Researcher: The target is a bacterial four helix bundle protein.

Target sequence: MIYNLHMSETKESLEKRLKLFCFEIVKLTRSLPKTEENKIFGRQIIRSASSIGANYAEAVYGQTRQEFLHCMSISRKETNETLYWLEMILFVNPGYNIKINPLLEENKQILKIFISSIKTIHKNNSK

Starting binder: MMTVLERVKEELKKGKLSPSQIEDLLDFVGEAVREAGDDNPEAREEAKQAMIAIVEYMRKQAKEQ

This is the structural model for those sequences.
């Protein structure tokens, strides 16, 4: 798949997008059947999804490029973990694909943003 | 050297895992995913298989009550 993101996203716009994503994750977990796996997966995904935005906010308000890269790398790892939990939630709730698939797609787009941003910063560093 | 899946399967073989032991296994798999990153599809697939094994264990344990 060709990378197809709105590359003009501002730091404030992405921060709001990450908050909305986390909110949608919370709504998803509340809508799931009350099985033991859904309770545990729900706790895990809420932690990882909320950490994406928290670490991004730390990156935005950091004072140095090194602080920015460090916090961005944490957000990237948390975004990848959130994608894993979404895949597992879909696996154990196969009837929920209509609710989950849009979040999977948004999660993948968010991950692409972090990967691309970090690569750009590394390129500028090696010059 | 034991993979994440092999370690999970060894713990599940012991049987009679408490809820906290099951949560510890799930945390272990989640940490492994976080540490492996997004450019390691083999680690991701292994973590998926480990999680499937844990879910199957939980469902089997619930039936035996």

Modeller: The structures and binding effects here are model predictions, so experiments might show something different.

Researcher: In the first round, is E to Q at binder position 35 predicted to out-bind the starting design, our first parent?

Modeller: No, it ties. E35, on the binder's second helix, only grazes target K77, and Q35 makes no lasting contact. That negative charge seems to contribute little, and the parent stays.

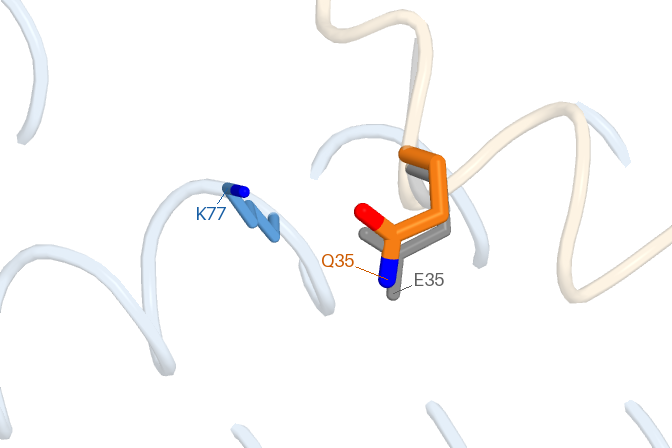
E to Q at position 35 near target K77, with the old side chain gray, the new one orange and target residues blue. The close-ups each come from a single predicted structure, whose polar contacts are dashed; only those that persist from model to model count as bonds in the text.

Researcher: Does E to D at position 35 make a weaker binder?

Modeller: No, predicted binding is essentially unchanged. Aspartate keeps the charge on a shorter side chain and still just brushes target K77. E35 stays.

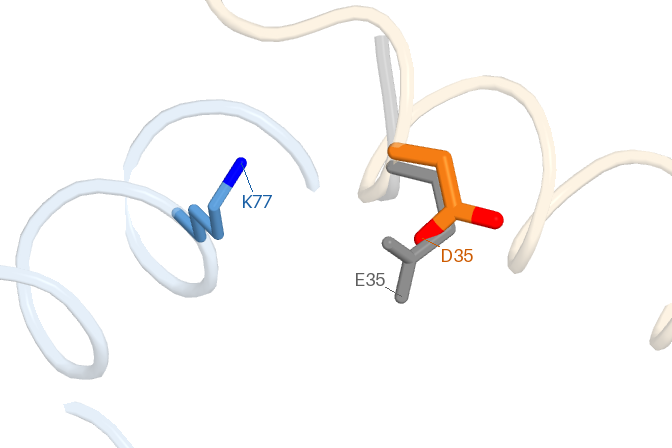
E to D at position 35, beside target K77.

Researcher: Is the binder improved by V to F at position 33 with R to M at position 44?

Modeller: It appears not; predicted binding worsens sharply. Binder V33 rests against target Y84, and the larger F33 also presses on N80 and E81. On the third helix, R44 lies against target Y84, hydrogen-bonds to N80 and forms a salt bridge with E87, whereas M44 hardly reaches N80. The binder's loop residue G37 also loses its backbone hydrogen bond to target N80. Crowding or lost polar contacts could be responsible, and neither mutation is kept.

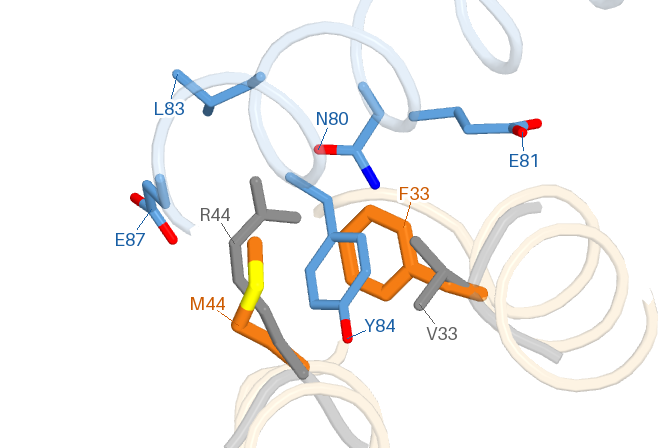
V to F at position 33 and R to M at position 44, with target N80, E81, Y84 and E87.

Researcher: What is your best estimate for M to I at position 51: stronger, weaker or preserved binding?

Modeller: Preserved, by this estimate. Both side chains sit against target F41, Y84, W85 and M88, a largely hydrophobic patch that apparently accepts either shape. New bonds from binder R34 to target E78 and from binder K48 to target Y84 bring no clear gain, so M51 stays.

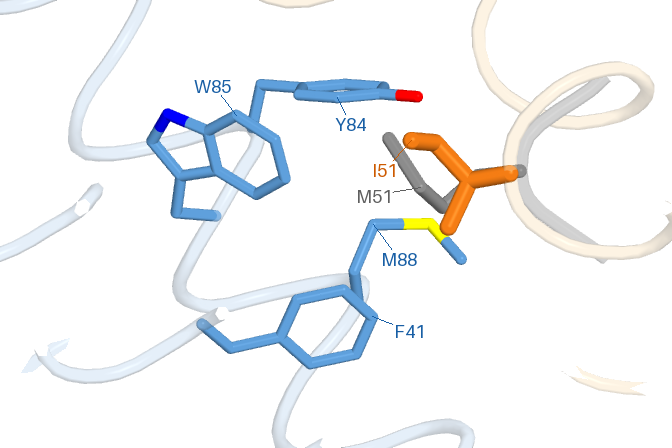
M to I at position 51, among target F41, Y84, W85 and M88.

Researcher: Can E to Y at position 35 out-bind the parent?

Modeller: No, it falls short in the prediction. Like glutamate, the tyrosine only skims target K77. Its ring finds no new partner, but the contacts don't explain the decline.

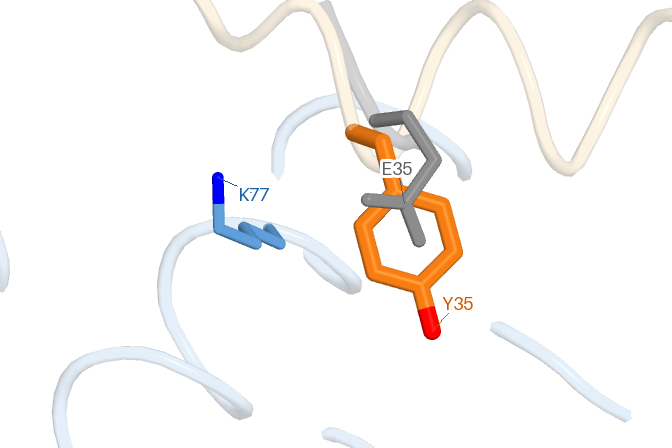
E to Y at position 35, beside target K77.

Researcher: Does R to L at position 34 weaken binding?

Modeller: Yes, it is predicted to be far weaker. Binder R34, on the second helix, forms a salt bridge with target E81, despite lying near the like charge of target R47. Leucine cannot make that bridge, and the variant has no reliable docked position. This parent may depend on the charge pair.

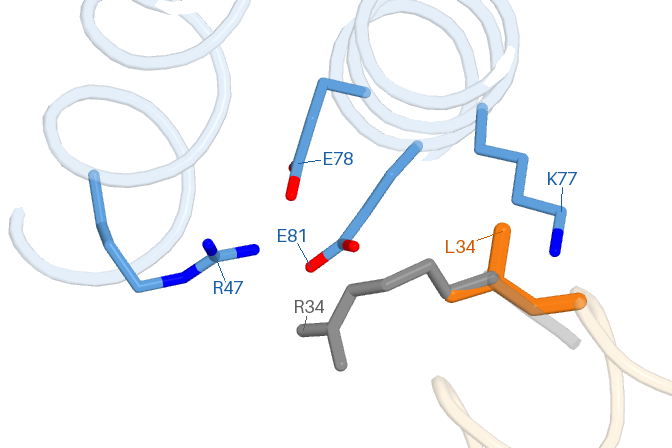
R to L at position 34, with target R47, K77, E78 and E81.

Researcher: Is the binder improved by R to I there?

Modeller: It appears not; computed binding worsens. I34 lies against target K77 and E81, but that packing apparently cannot replace the salt bridge in this parent.

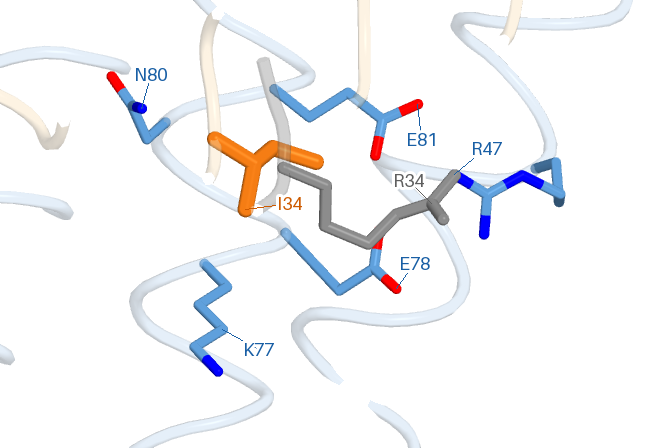
R to I at position 34, with target R47, K77, E78 and E81.

Researcher: How would you estimate the effect of R to A at position 34 with A to E at position 47?

Modeller: It weakens binding greatly, by this estimate. A34 touches only target K77. Binder A47 nestles against target Y84 and bonds to it through the backbone, while E47 scarcely meets it. The binder's loop loosens too: G37 loses its bond to target N80, and D38 its packing on N80 and L111. Either mutation could be responsible, and both are dropped.

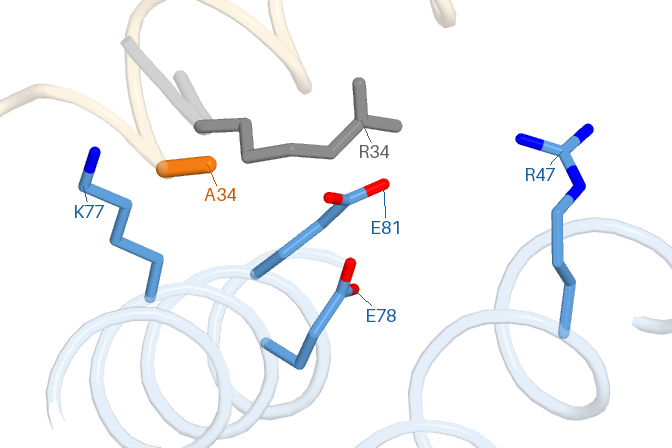
R to A at position 34, with target R47, K77, E78 and E81.

Researcher: Can R to Y at position 44 out-bind the parent?

Modeller: Yes, it is predicted to. Arginine's salt bridge to target E87 and hydrogen bond to N80 go, but tyrosine packs against N80, Y84 and E87, and hydrogen-bonds to E87 and the Y84 backbone. Binder K48 now pairs with target E87 and rests on Y84, while binder E35 gains a backbone bond to target K77. A ring with a polar tip seems to suit this partly aromatic, partly charged surface. This becomes the parent.

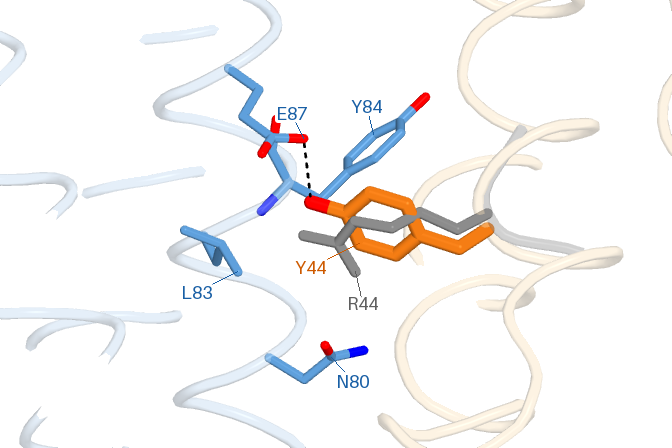
R to Y at position 44, with target N80, L83, Y84 and E87.

Researcher: Does I to N at position 52 make a weaker binder?

Modeller: Yes, much weaker in the prediction. Binder I52, on the third helix, leans on target F91, and with asparagine no dependable binding arrangement emerges. A polar amide is probably a poor substitute against that hydrophobic ring.

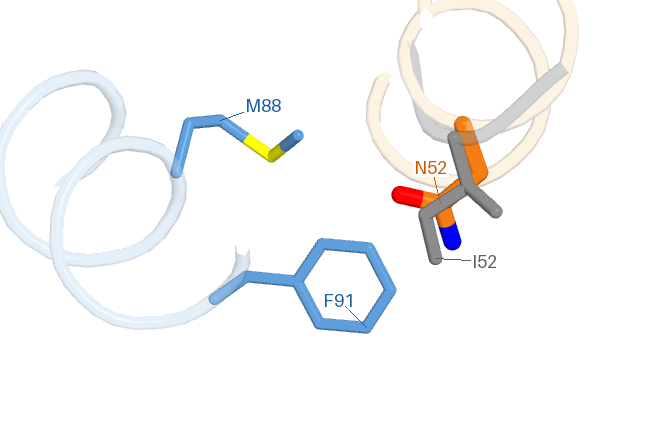
I to N at position 52, near target M88 and F91.

Researcher: Is the binder improved by R to E at position 34?

Modeller: It appears not; predicted binding drops steeply, and the binder's placement becomes uncertain. Reversing the charge removes the bridge to target E81 and could add repulsion from E81 and E78.

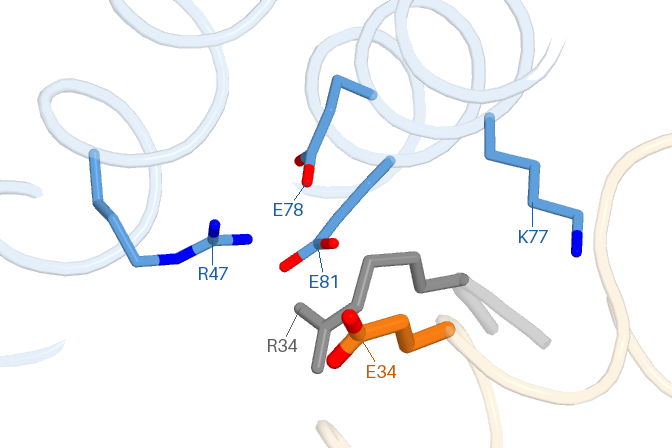
R to E at position 34, with target R47, K77, E78 and E81.

Researcher: What is your estimate for R to P at that position?

Modeller: Binding weakens severely, by this estimate, again without a trustworthy docked structure. Proline cannot pair with target E81, and it lacks the backbone hydrogen that helices rely on, so it may also distort the binder's second helix.

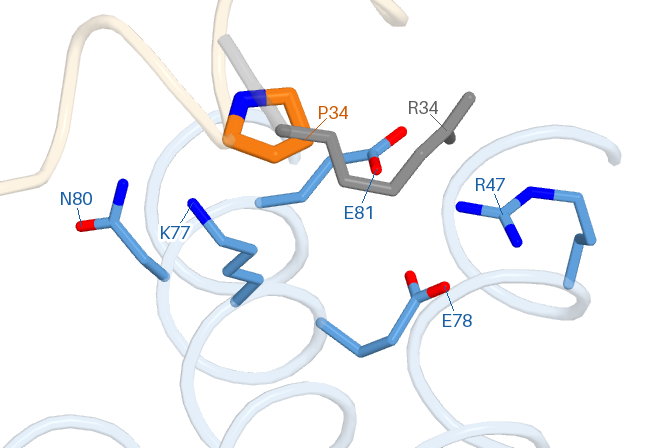
R to P at position 34, overlaid on the parent's pose, with target R47, K77, E78 and E81.

Researcher: Can E to Q at position 23 with Y to M at position 44 out-bind the parent?

Modeller: No, the prediction is a tie. Binder E23, on the second helix, has a salt bridge with target R43, which Q23 only grazes. M44 keeps tyrosine's packing on target Y84 but neither hydrogen bond. Other contacts go too, including binder D27's bond to target Q44, so the contacts don't explain the tie. It does suggest that methionine at 44 is tolerable in some settings. The parent stays.

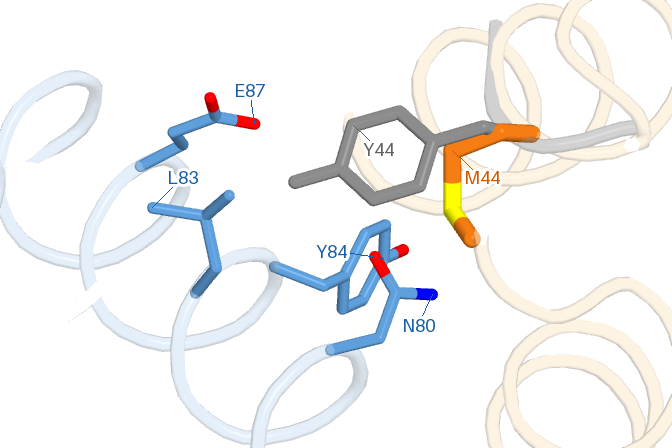
Y to M at position 44, with target N80, L83, Y84 and E87.

Researcher: Does D to S at position 27 weaken binding?

Modeller: No, it is predicted to strengthen it. Binder D27, on the second helix, hydrogen-bonds to target Q44, which serine hardly touches, and binder R59 loses a bond to the target's V92 backbone. However, binder E23 gains packing on target I40, and binder R34 on target K77 and E78. A smaller, neutral residue may let the helix settle better. S27 is carried forward.

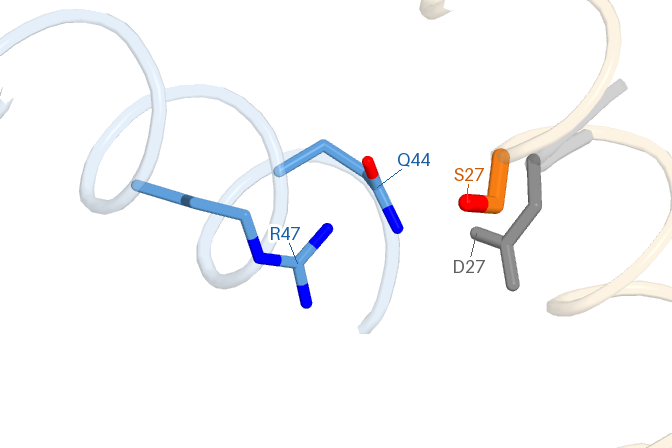
D to S at position 27, near target Q44 and R47.

Researcher: Is the binder improved by V to A at position 33 with K to A at position 63?

Modeller: It appears not; modelled binding is far worse. A33 still meets target Y84, with less hydrophobic surface to offer, while position 63 has no stable target contact either way. Binder D38 gains hydrogen bonds to target N80, but binder G37 loses its own, and binder E35 trades its backbone bond to target K77 for a salt bridge. Position 33 is the likelier cause, though the pairing leaves that open.

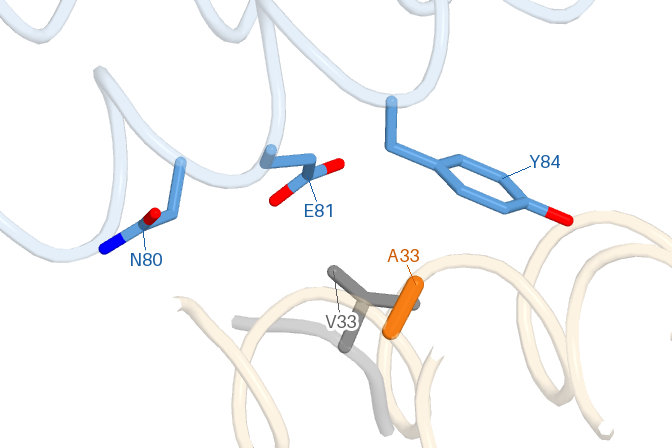
V to A at position 33, with target N80, E81 and Y84.

Researcher: And your best estimate for V to Y at position 33 alone?

Modeller: It weakens binding greatly, by this estimate. Y33 keeps contact with target Y84, spreads onto N80 and E81, and hydrogen-bonds to N80. Yet binder G37 and E35 lose their backbone bonds to target N80 and K77. All three variants at 33 lose that G37 bond, suggesting that valine's size sets the spacing the loop needs.

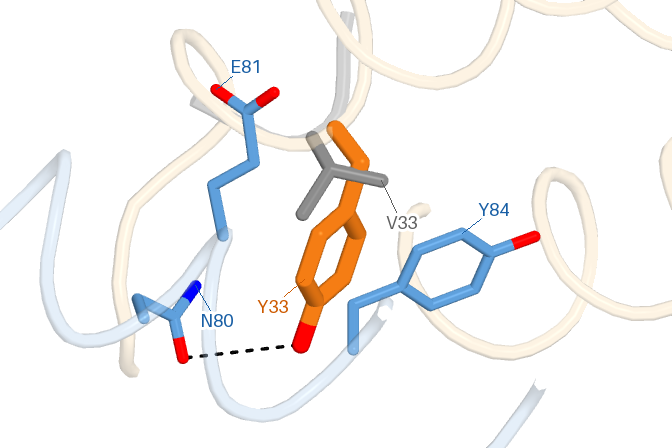
V to Y at position 33, with target N80, E81 and Y84.

Researcher: Can V to M at position 29 with R to W at position 59 out-bind the parent?

Modeller: No, they are predicted to tie. On the second helix, M29 has less contact with target Y84 than V29 does. Late in the third helix, R59 only brushes target E37, F91 and V92, whereas W59 hydrogen-bonds to E37 and rests on V92. The gain and loss may cancel, and neither mutation is kept.

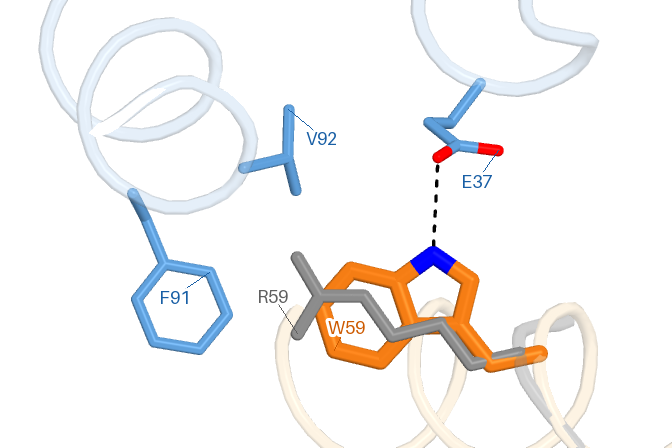
R to W at position 59, with target E37, F91 and V92.

Researcher: Does L to S at position 26 with M to N at position 51 make a weaker binder?

Modeller: No, a stronger one in the prediction. Binder L26, on the second helix, packs against target I40 and F41, which S26 only skims. N51 retains methionine's contacts with target F41, W85 and M88, and hydrogen-bonds to Y84. Binder K48 and M58 gain packing on target E87 and I40 respectively, while binder V29 leaves target Y84. The new bond or a closer fit of the third helix may help, but neither mutation can be credited alone. Both enter the parent.

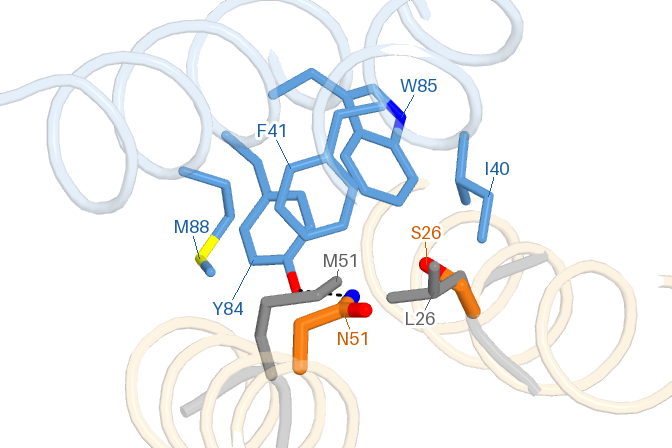
M to N at position 51 and L to S at position 26, with target I40, F41, Y84, W85 and M88.

Researcher: Is this parent improved by R to L at position 34?

Modeller: It appears not; predicted binding hardly changes. L34 gives up the bridge to target E81 but keeps the packing on K77 and E78, and binder V33 now reaches E81. The same mutation was very costly earlier, so the intervening changes seem to have reduced reliance on that bridge. R34 stays.

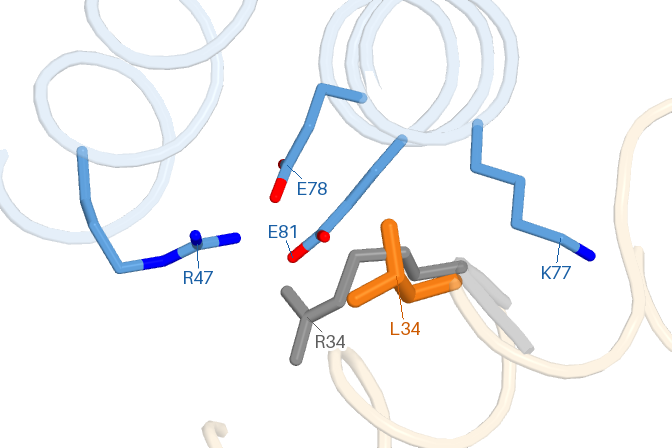
R to L at position 34 in the updated parent, with target R47, K77, E78 and E81.

Researcher: Which design is best overall, and what does this target want?

Modeller: The current parent, carrying S26, S27, Y44 and N51, is predicted to bind far better than the start, with a confidently modelled interface.

Its sequence: MMTVLERVKEELKKGKLSPSQIEDLSSFVGEAVREAGDDNPEAYEEAKQANIAIVEYMRKQAKEQ

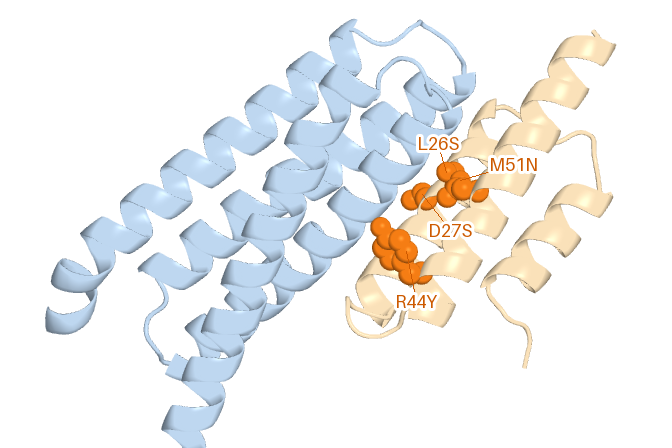
The final complex, with the target pale blue, the binder pale orange and the side chains that differ from the start as orange spheres.

The predictions favor surrounding target Y84 with a compact valine at binder position 33, an alanine at 47 and a tyrosine at 44, which also reaches target E87 alongside binder K48. They favor hydrophobic isoleucine at 52 against target F91, with binder V55 and M58 continuing the packing toward target F41 and I40. Binder position 51 accepts methionine or isoleucine, and the best design pairs asparagine there with small serines at 26 and 27.

They also favor preserving the binder's loop, where G37 bonds to target N80 and D38 pairs with target R76. Arginine is the safest choice at binder position 34, facing target E81, although leucine matches it in the best design. The changes to avoid, by these predictions, are aromatic rings and probably alanine at 33, glutamate or proline at 34, tyrosine at 35 and asparagine at 52.